The target is a GntR family transcriptional regulator from Pseudomonadota, possibly just one domain of it: MTTLLNQQPRYLQLAQTLINEIQAGKYGIGDLLPTEYDLCEQFGASRFTVREAVKRLVQMGLVDRQAGVGTRVRAQQAVSGYQQVMQQLGDLQQYTADTELDIVSRQTIEIDESLCGLLRATPGETWLRIEALRRSGESRYPICVSEIYIHPAFRTVENVGSATHEPIYTLIERQFGEQITEVQQEIRAVNVTGAQARQLNVKARSAALWICRHYINRRGEVVEVAISTHPAERFSYSEKFQRDWRPV

The starting design is a minibinder of 63 residues: SMTRQEMEQELQWLQELLIAALQERNRRRAAGEDGPDDPESKEIEEHIKSAQQLIEAYQEALQ

This is the structural model for those sequences.
């Protein structure tokens, strides 16, 4: 019998128990949870309570419902809105695996004075500019609109888009023998423009996180600059700092 | 400890729970499944009460 902690409502206690079991690997990614009736029996809970507990897991992105099949585990870590957790470059691979990138436009542009500082480029250079919308899971609306600038040496990069589910820098590394050794990131609070509001289906001038990443090779050269505007209502950014404790 | 964003998300989920619990209570009453000693009806009332209390607590904390 599972002991429920503190005085949370029963559906939350059940949800937390199932979350812990998923995180511990009792139900792996792709496994089906016990049926609604099985859960009622196992936990002595009403159908309403079990249904709301499972609904909570769906809302957290841990499971999904498949009609005629059941409830399938999708992830072992909760998602509350799209939370981008960054500690290292590998975390960007998870972000692109979890999301789809829809290309709005792709064009070569000549860099003018207004972009030189942002791109660390020389005026007159011709960069590839990609405008895209990114979507998360089954969300109806994009989690961001992105402007992605690719250095002239790599303008012919192929397979950019949702079908690859790979970061653009990874495509550049593989296709051109490049190596990204540093990502410099800046985050600012901004208000969406009117055009961005329409693309994102949010209120004009609403709050957003502007995230700019410079992808830098081993020679210190900027290979890619990605600028994304994320409506605050659909996105959070977090970092974890772990204490590196070692017994002496 | 919960961040403000975590509290806002929890508040939203509690509001959705409250709506669902009220709808289920109405469905049960319309179907004649809501007797005064029915264990499931009592559980639904407890969910309504806890959700209302927690919503109020989170709203206060977020002010």
């Amino acid at each position: 019998m599972t002991t429920l902690l503190n005085q949370q409502p029963r559906y939350l206690q059940l949800a937390q128990t199932l979350i812990n079991e998923i995180q511990a690997g009792k139900y792996g990614i792709g496994d089906l949870l016990p049926t609604e009736y099985d859960l009622c029996e196992q936990f002595g809970a009403s159908r309403f309570t079990v249904r709301e507990a499972v609904k909570r897991l769906v809302q957290m992105g841990l499971v999904d419902r498949q009609a005629g099949v059941g409830t399938r585990v999708r992830a072992q870590q909760a998602v509350s809105g799209y939370q981008q957790v960054m500690q290292q470059l590998g975390d960007l691979q998870q972000y692109t695996a979890d999301t789809e990138l829809d290309i709005v436009s792709r064009q070569t542009i000549e860099i003018d004075e207004s972009l030189c500082g942002l791109l660390r480029a020389t005026p007159g250079e011709t960069w590839l500019r990609i405008e895209a919308l990114r979507r998360s899971g089954e969300s109806r609306y994009p989690i961001c609109v992105s402007e992605i600038y690719i250095h002239p040496a790599f303008r012919t990069v192929e397979n950019v888009g949702s079908a690859t589910h790979e970061p653009i820098y990874t495509l550049i590394e593989r296709q051109f023998g490049e190596q990204i050794t540093e990502v410099q990131q800046e985050i600012r609070a901004v208000n969406v423009t009117g055009a961005q509001a329409r693309q994102l289906n949010v209120k004009a001038r609403s709050a957003a996180l502007w995230i700019c990443r410079h992808y830098i090779n081993r020679r210190g050269e900027v290979v890619e600059v990605a600028i994304s505007t994320h409506p605050a209502e659909r996105f959070s950014y977090s970092e974890k700092f772990q204490r590196d404790w070692r017994p002496v | 400890s919960m961040t403000r964003q975590e509290m806002e998300q929890e508040l939203q989920w509690l509001q959705e729970l409250l709506i669902a619990a009220l709808q289920e209570r109405n469905r049960r009453r319309a179907a004649g499944e809501d007797g005064p000693d029915d264990p499931e009806s009592k559980e639904i009332e407890e969910h309504i009460k806890s959700a209302q209390q927690l919503i109020e607590a989170y709203q206060e904390a977020l002010q």

The binder lays two helices against the target. On helix 1, E10 forms a salt bridge with the target's R56, W13 rests against R56, Q59 and M60, and L17, A20, A21 and E24 gather around the target's F48. Helix 2 brings E43 and H47 to a polar patch made of the target's R10, S46 and T49, while S50 and L54 meet its P9.

Every structure and every change in binding described here is a computer prediction, with no measurement behind it. Each mutant is built from and compared with the parent sequence, meaning the design that leads at that point.

## Mutant 1: E40D/L54A/A57V

All three mutations fall on the binder's helix 2. E40 lies against the target's S46, L54 lies against its P9, and A57 has no regular contact with it.

The trio is predicted to be helpful, and it becomes the parent sequence. The binder shifts its pose: D40 only grazes S46, while A54 and V57 both meet the target's L5. Far away in the sequence, the binder's M2 picks up the target's T2, T3 and L4. Shrinking one hydrophobic side chain and enlarging another a turn later may make a better seat for the target's N-terminal segment, though no single mutation can be given the credit.

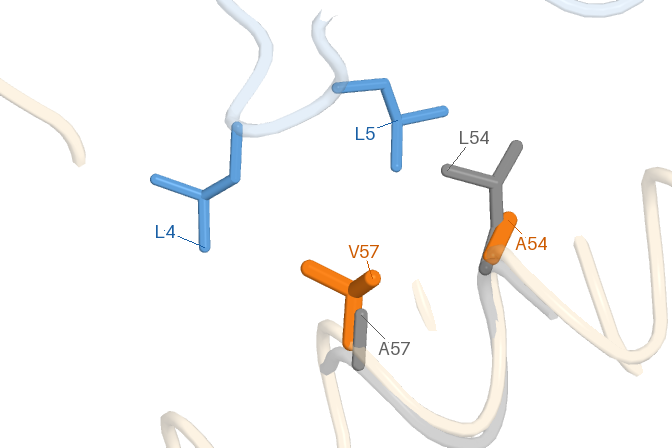
L54A and A57V near the target's L4 and L5, with the old binder laid onto the new pose, old side chains in gray, new ones in orange and target residues in blue. Dashes in these pictures mark polar contacts in a single prediction; the description keeps to bonds found in a majority of the models.

## Mutant 2: Q52R

The binder's Q52 is on helix 2 and has no lasting contact with the target. Arginine adds length and a positive charge.

The swap is predicted to be harmless, with no real gain, so the parent sequence stays. R52 finds no partner either, which probably explains why the extra charge counts for so little.

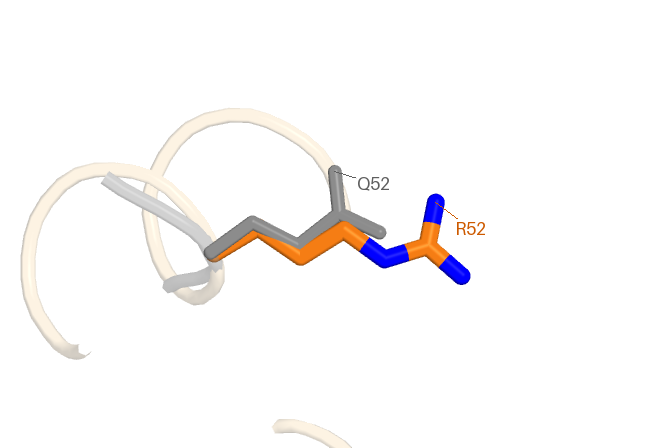
Q52R, with no target residue close enough to be drawn.

## Mutant 3: L14M/L17I/E43Q

On helix 1, L14 brushes the target's Y11, and L17 sits among Y11, F48 and E52. On helix 2, E43 forms a salt bridge with the target's R10 and hydrogen bonds with S46 and T49, including one to the S46 backbone.

This mutant is predicted to bind far worse, and it cannot be placed on the target with confidence. Glutamine lacks the charge for the salt bridge, and isoleucine branches close to the backbone, so it fills space differently from leucine. Either could matter, as could the methionine. Substitutions that look conservative can still add up to a large loss.

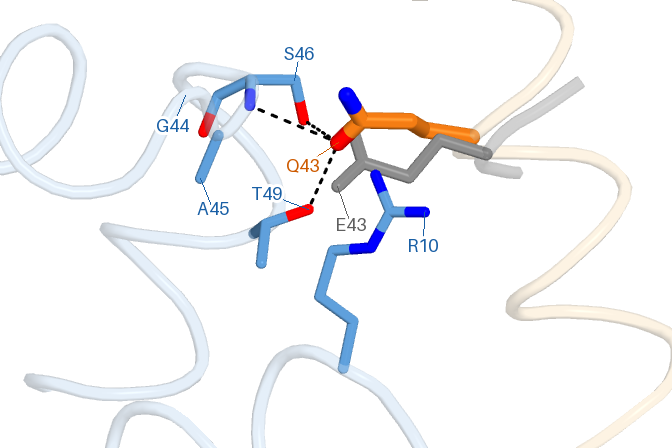
E43Q beside the target's R10, G44, A45, S46 and T49.

## Mutant 4: G35A

G35 lies in the loop between the binder's helices and makes no steady contact with the target. Alanine adds a methyl group and restricts the backbone.

Predicted binding is about the same, and the mutation is not kept. A35 also stays clear of the target, and the loop apparently does not need glycine's flexibility here.

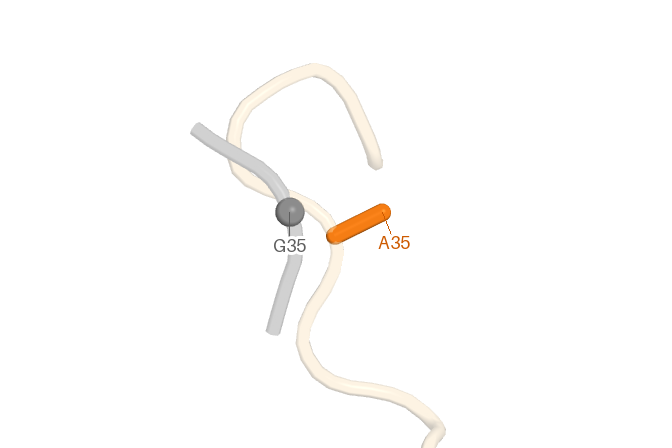
G35A, with no target residue within drawing distance.

## Mutant 5: D40T

The binder's D40, early in helix 2, just reaches the target's S46. Threonine removes its charge and adds a branch.

The mutation is predicted to be harmful. T40 sits more firmly against S46, and the binder's W13 and E43 gain contacts too, including a hydrogen bond from W13 to the target's Y11. But M2 loses the target's T3 and L4, and the binder's M7 also loses L4. The weaker hold on the target's N-terminus may outweigh the gains.

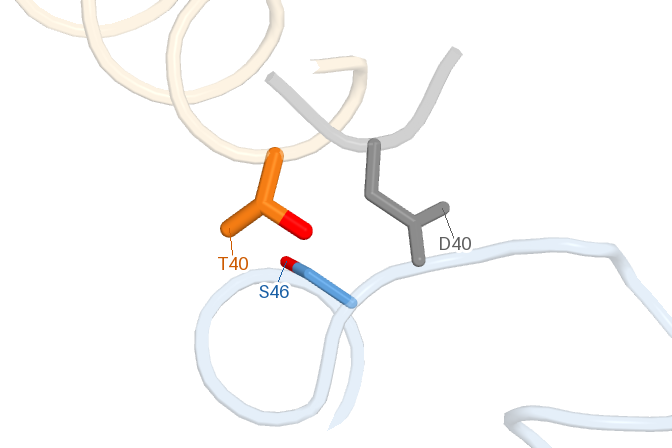
D40T next to the target's S46.

## Mutant 6: E10N/E16K/A54P

E10 on helix 1 makes the salt bridge to the target's R56, and E16 lightly touches its K55 and Q59. A54 on helix 2 rests against the target's L5.

Together the mutations are predicted to be very harmful, leaving no reliable binding pose. Each is a plausible cause. Asparagine gives up the charge pair, lysine brings a positive charge near the target's K55, and proline tends to break a helix because its backbone cannot donate a hydrogen bond.

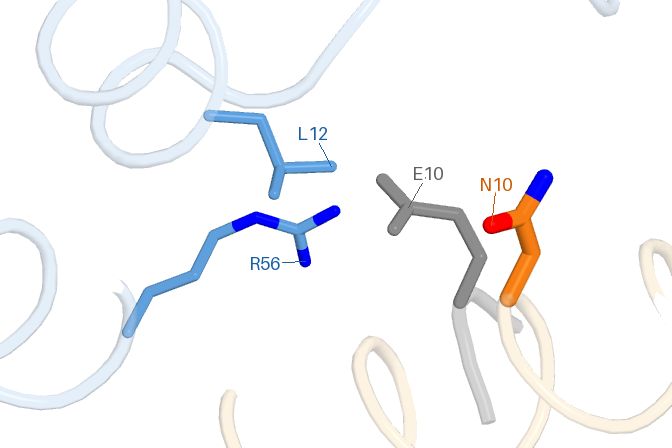
E10N with the target's L12 and R56.

## Mutant 7: Q5A/W13F/E43V

The binder's Q5, near the start of helix 1, skims the target's S139 and R234. W13 covers R56, Q59 and M60, and E43 holds the polar links to R10, S46 and T49.

The prediction is for much worse binding, and the placement of the binder becomes uncertain. Valine can make none of glutamate's side-chain bonds, and phenylalanine offers less surface than tryptophan. Both this mutant and mutant 3 replace E43, which casts suspicion on that change without isolating it.

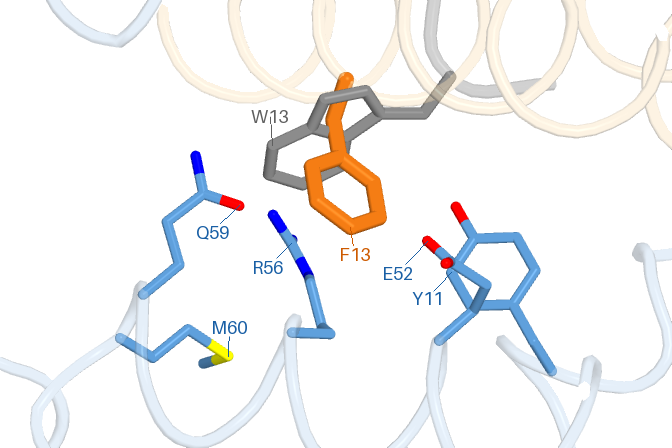
W13F among the target's Y11, E52, R56, Q59 and M60.

## Mutant 8: E10V

Here the binder's E10, the salt-bridge partner of the target's R56, is changed alone, to a short hydrophobic residue.

This mutant is predicted to bind worse. V10 makes no consistent contact, and farther along the helix W13 loses the target's Q59 and L17 loses its E52, although E43 settles closer to S46. The salt bridge may therefore help hold helix 1 in position as well as supplying its own attraction. Its loss could also be part of the trouble in mutant 6.

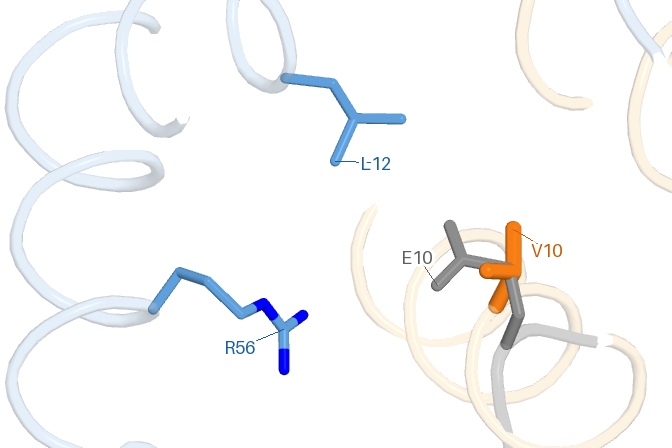
E10V near the target's L12 and R56.

## Mutant 9: Y58M

Y58 lies late in the binder's helix 2. In the parent sequence it hydrogen bonds to the target's T3 and to the backbone of L4, and it nestles against L4 and L5.

This one mutation is predicted to be severely harmful, and no trustworthy pose remains. Methionine is hydrophobic, but it has neither a flat ring nor a hydroxyl group. Tyrosine probably pins the target's N-terminal segment by combining packing with hydrogen bonding, and this mutant cannot tell us which matters more.

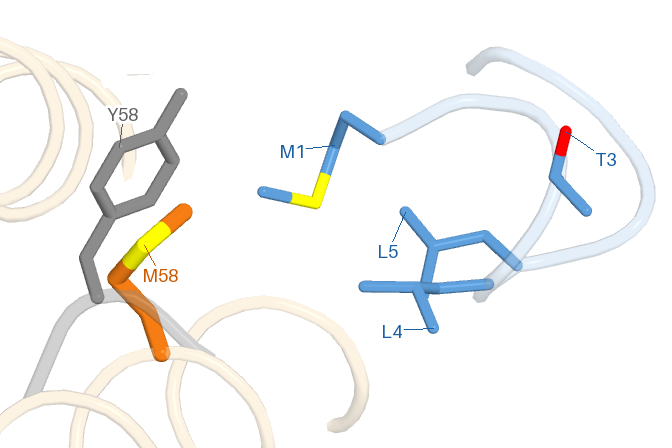
Y58M beside the target's M1, T3, L4 and L5.

## Mutant 10: R4K/A20L/S50L

The binder's R4 has no regular partner on the target. A20 on helix 1 sits against the target's F48, and S50 on helix 2 sits against its P9.

Much worse binding is predicted, with no convincing arrangement of the two proteins. Two small residues that already touch the target have become leucines, so crowding is a likely cause. A larger hydrophobic side chain needs space to fill, and at least one of these positions may have none.

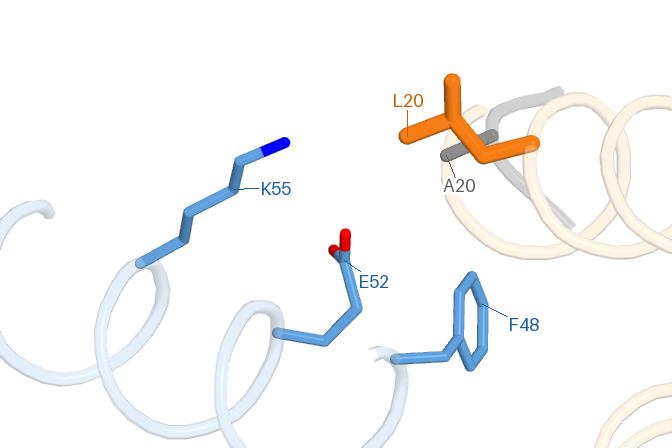
A20L with the target's F48, E52 and K55.

## Mutant 11: M2T

M2 lies just ahead of the binder's helix 1 and stretches across the target's T2, T3 and L4.

Threonine here is predicted to be harmful. It reaches only the target's T2, and the binder's W13 also loses its contact with M60. Methionine's long, flexible side chain seems better suited to spanning this segment, which agrees with the loss of M2 contacts in mutant 5.

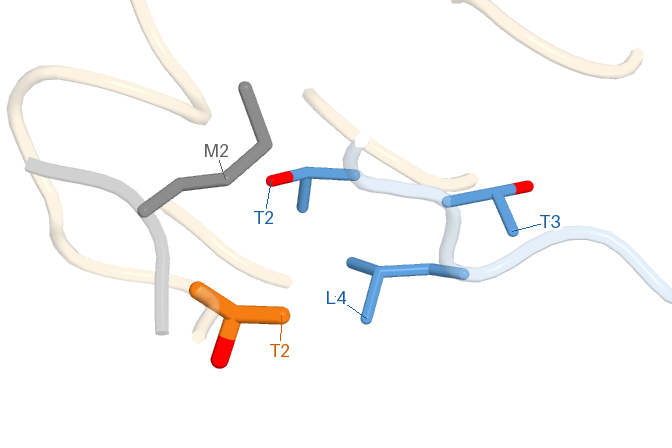
The binder's M2T against the target's T2, T3 and L4.

## Mutant 12: W13G

The binder's W13 lies against the target's R56, Q59 and M60. Glycine takes away the whole side chain.

The result is a mutant predicted to bind worse. G13 has only a faint contact with the target's Y11, and E43 gains some packing with S46. Losing the broad ring probably costs buried surface, and glycine may loosen the helix too. The drop is smaller than for mutant 7, hinting that W13F is not the whole explanation there.

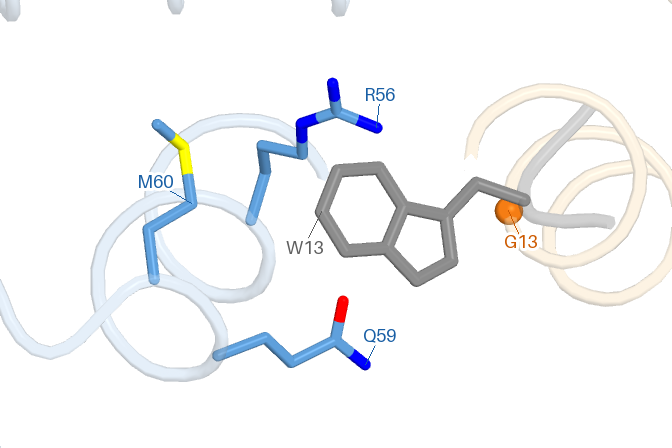
W13G facing the target's R56, Q59 and M60.

## Mutant 13: D40H

The binder's D40, with its light touch on the target's S46, now becomes a bulkier ring.

Histidine is predicted to be harmful. H40 presses against the target's A45 and S46, and the pose shifts. W13, E43 and H47 gain contacts with the target's K55, R10 and P9, respectively, but M2 loses T2, T3 and L4 altogether. As with threonine, closer packing at position 40 appears to come at the expense of the target's N-terminus.

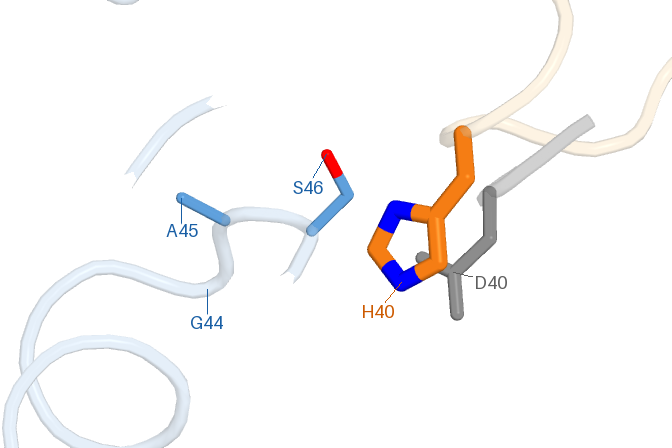
D40H alongside the target's G44, A45 and S46.

## Mutant 14: I44V

I44 on the binder's helix 2 is one of the residues surrounding the target's F48. Valine is one carbon smaller.

The trim is predicted to be harmless but no improvement, and the parent sequence keeps isoleucine. V44 still reaches F48, so the extra carbon seems dispensable.

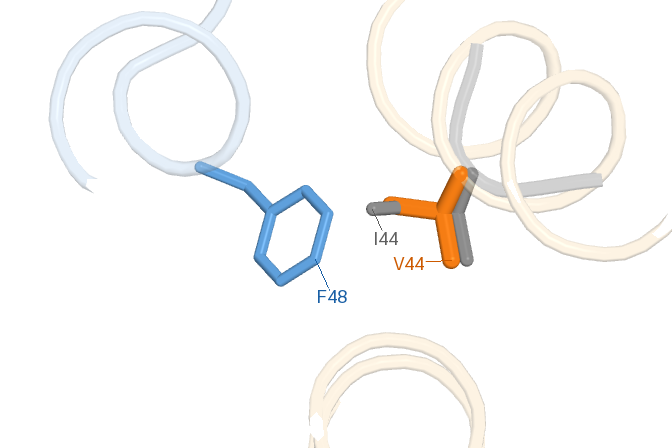
I44V next to the target's F48.

## Mutant 15: Q5Y

The binder's Q5 has only glancing contact with the target's S139 and R234. Tyrosine puts a large aromatic group there.

This mutant is predicted to bind about as well as the parent sequence and is not carried forward. Y5 lies against the target's G81, S139 and R234, while E43 gains packing with S46 and H47 loses R10. Extra contact at this edge of the interface apparently brings no net benefit.

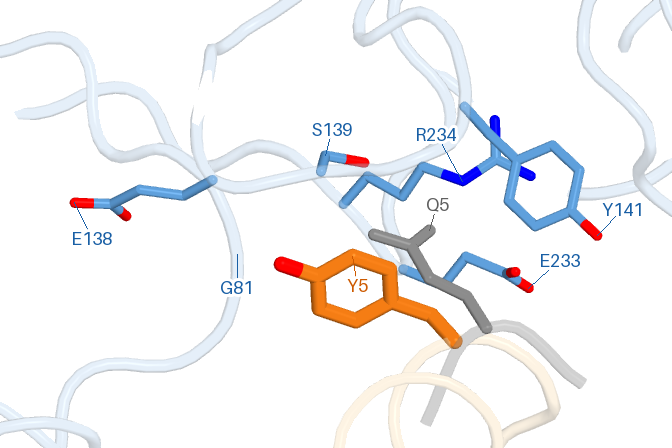
Q5Y near the target's G81, E138, S139, Y141, E233 and R234.

## Mutant 16: R28L

R28 sits late in the binder's helix 1, without a stable contact to the target. Leucine removes its positive charge.

The change is predicted to be helpful and joins the parent sequence. L28 has no steady contact either, and the binder actually loses E43's hydrogen bond to the S46 backbone and H47's contact with R10. The contacts do not explain the gain. An effect on the binder's own fold or overall charge is possible.

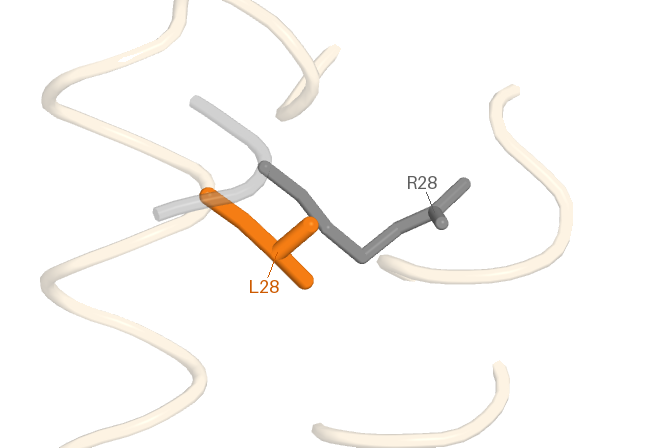
R28L, with no target residue near enough to show.

## Mutant 17: L17F

L17, in the middle of the binder's helix 1, lies among the target's Y11, F48 and E52. Phenylalanine is larger, flat and aromatic.

This mutant is predicted to bind far better, and it becomes the parent sequence. F17 touches the same three residues, while the binder's H47 loses contact with Y11. The gain probably comes from a better fit, with a ring filling the space by two aromatic target residues more completely than leucine does. Isoleucine, tried only within mutant 3, offers no such added surface.

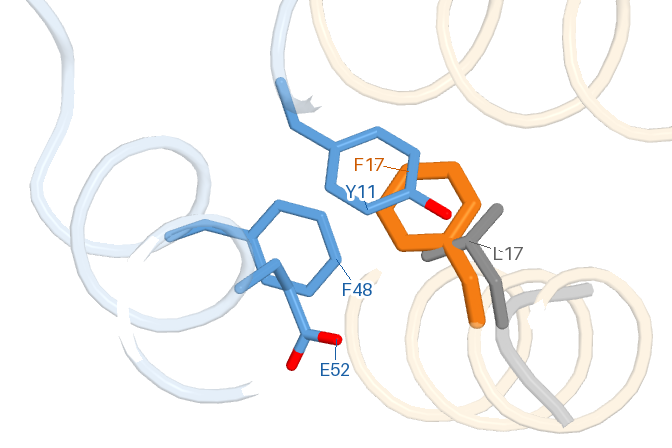
L17F among the target's Y11, F48 and E52.

## The resulting design

The best design overall carries L17F/R28L/E40D/L54A/A57V. It is predicted to bind far better than the starting design, and its modelled interface is a confident one.

Its sequence is: SMTRQEMEQELQWLQEFLIAALQERNRLRAAGEDGPDDPDSKEIEEHIKSAQQAIEVYQEALQ

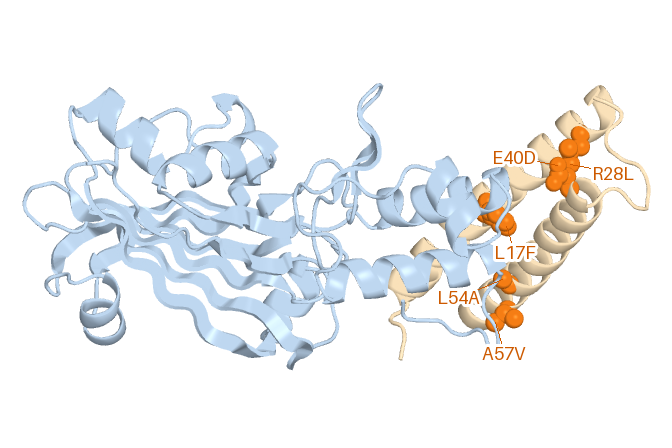
The final complex, with the target in pale blue, the binder in pale orange and the side chains that differ from the start as orange spheres.

## What this target wants

The predictions favor an aromatic ring at binder position 17, against the target's Y11 and F48. Around F48, they support keeping A20 and A21 small, with isoleucine or valine at 44.

They also favor a firm hold on the target's N-terminal segment, from T2 to L5. Y58 supplies a ring and hydrogen bonds, M2 supplies reach, and A54 and V57, introduced together, present a compact hydrophobic surface to L5.

Elsewhere, the favored residues are an acidic E10 opposite the target's R56 and a broad W13 over R56, Q59 and M60. E43 and H47 provide hydrogen bonds at the target's S46 and T49, though neither is tested alone. Leucine is preferred to arginine at 28 for unclear reasons, while the changes tried at 5, 35 and 52 make little difference.

The predictions argue against stripping down the side chains at 2, 10, 13 or 58, and against threonine or histidine at 40, where new local contacts accompany a weaker hold on the target's N-terminus. On the less direct evidence of combined mutations, they also discourage bulk at 20 and 50, proline in helix 2, lysine at 16 and removing the charge at 43.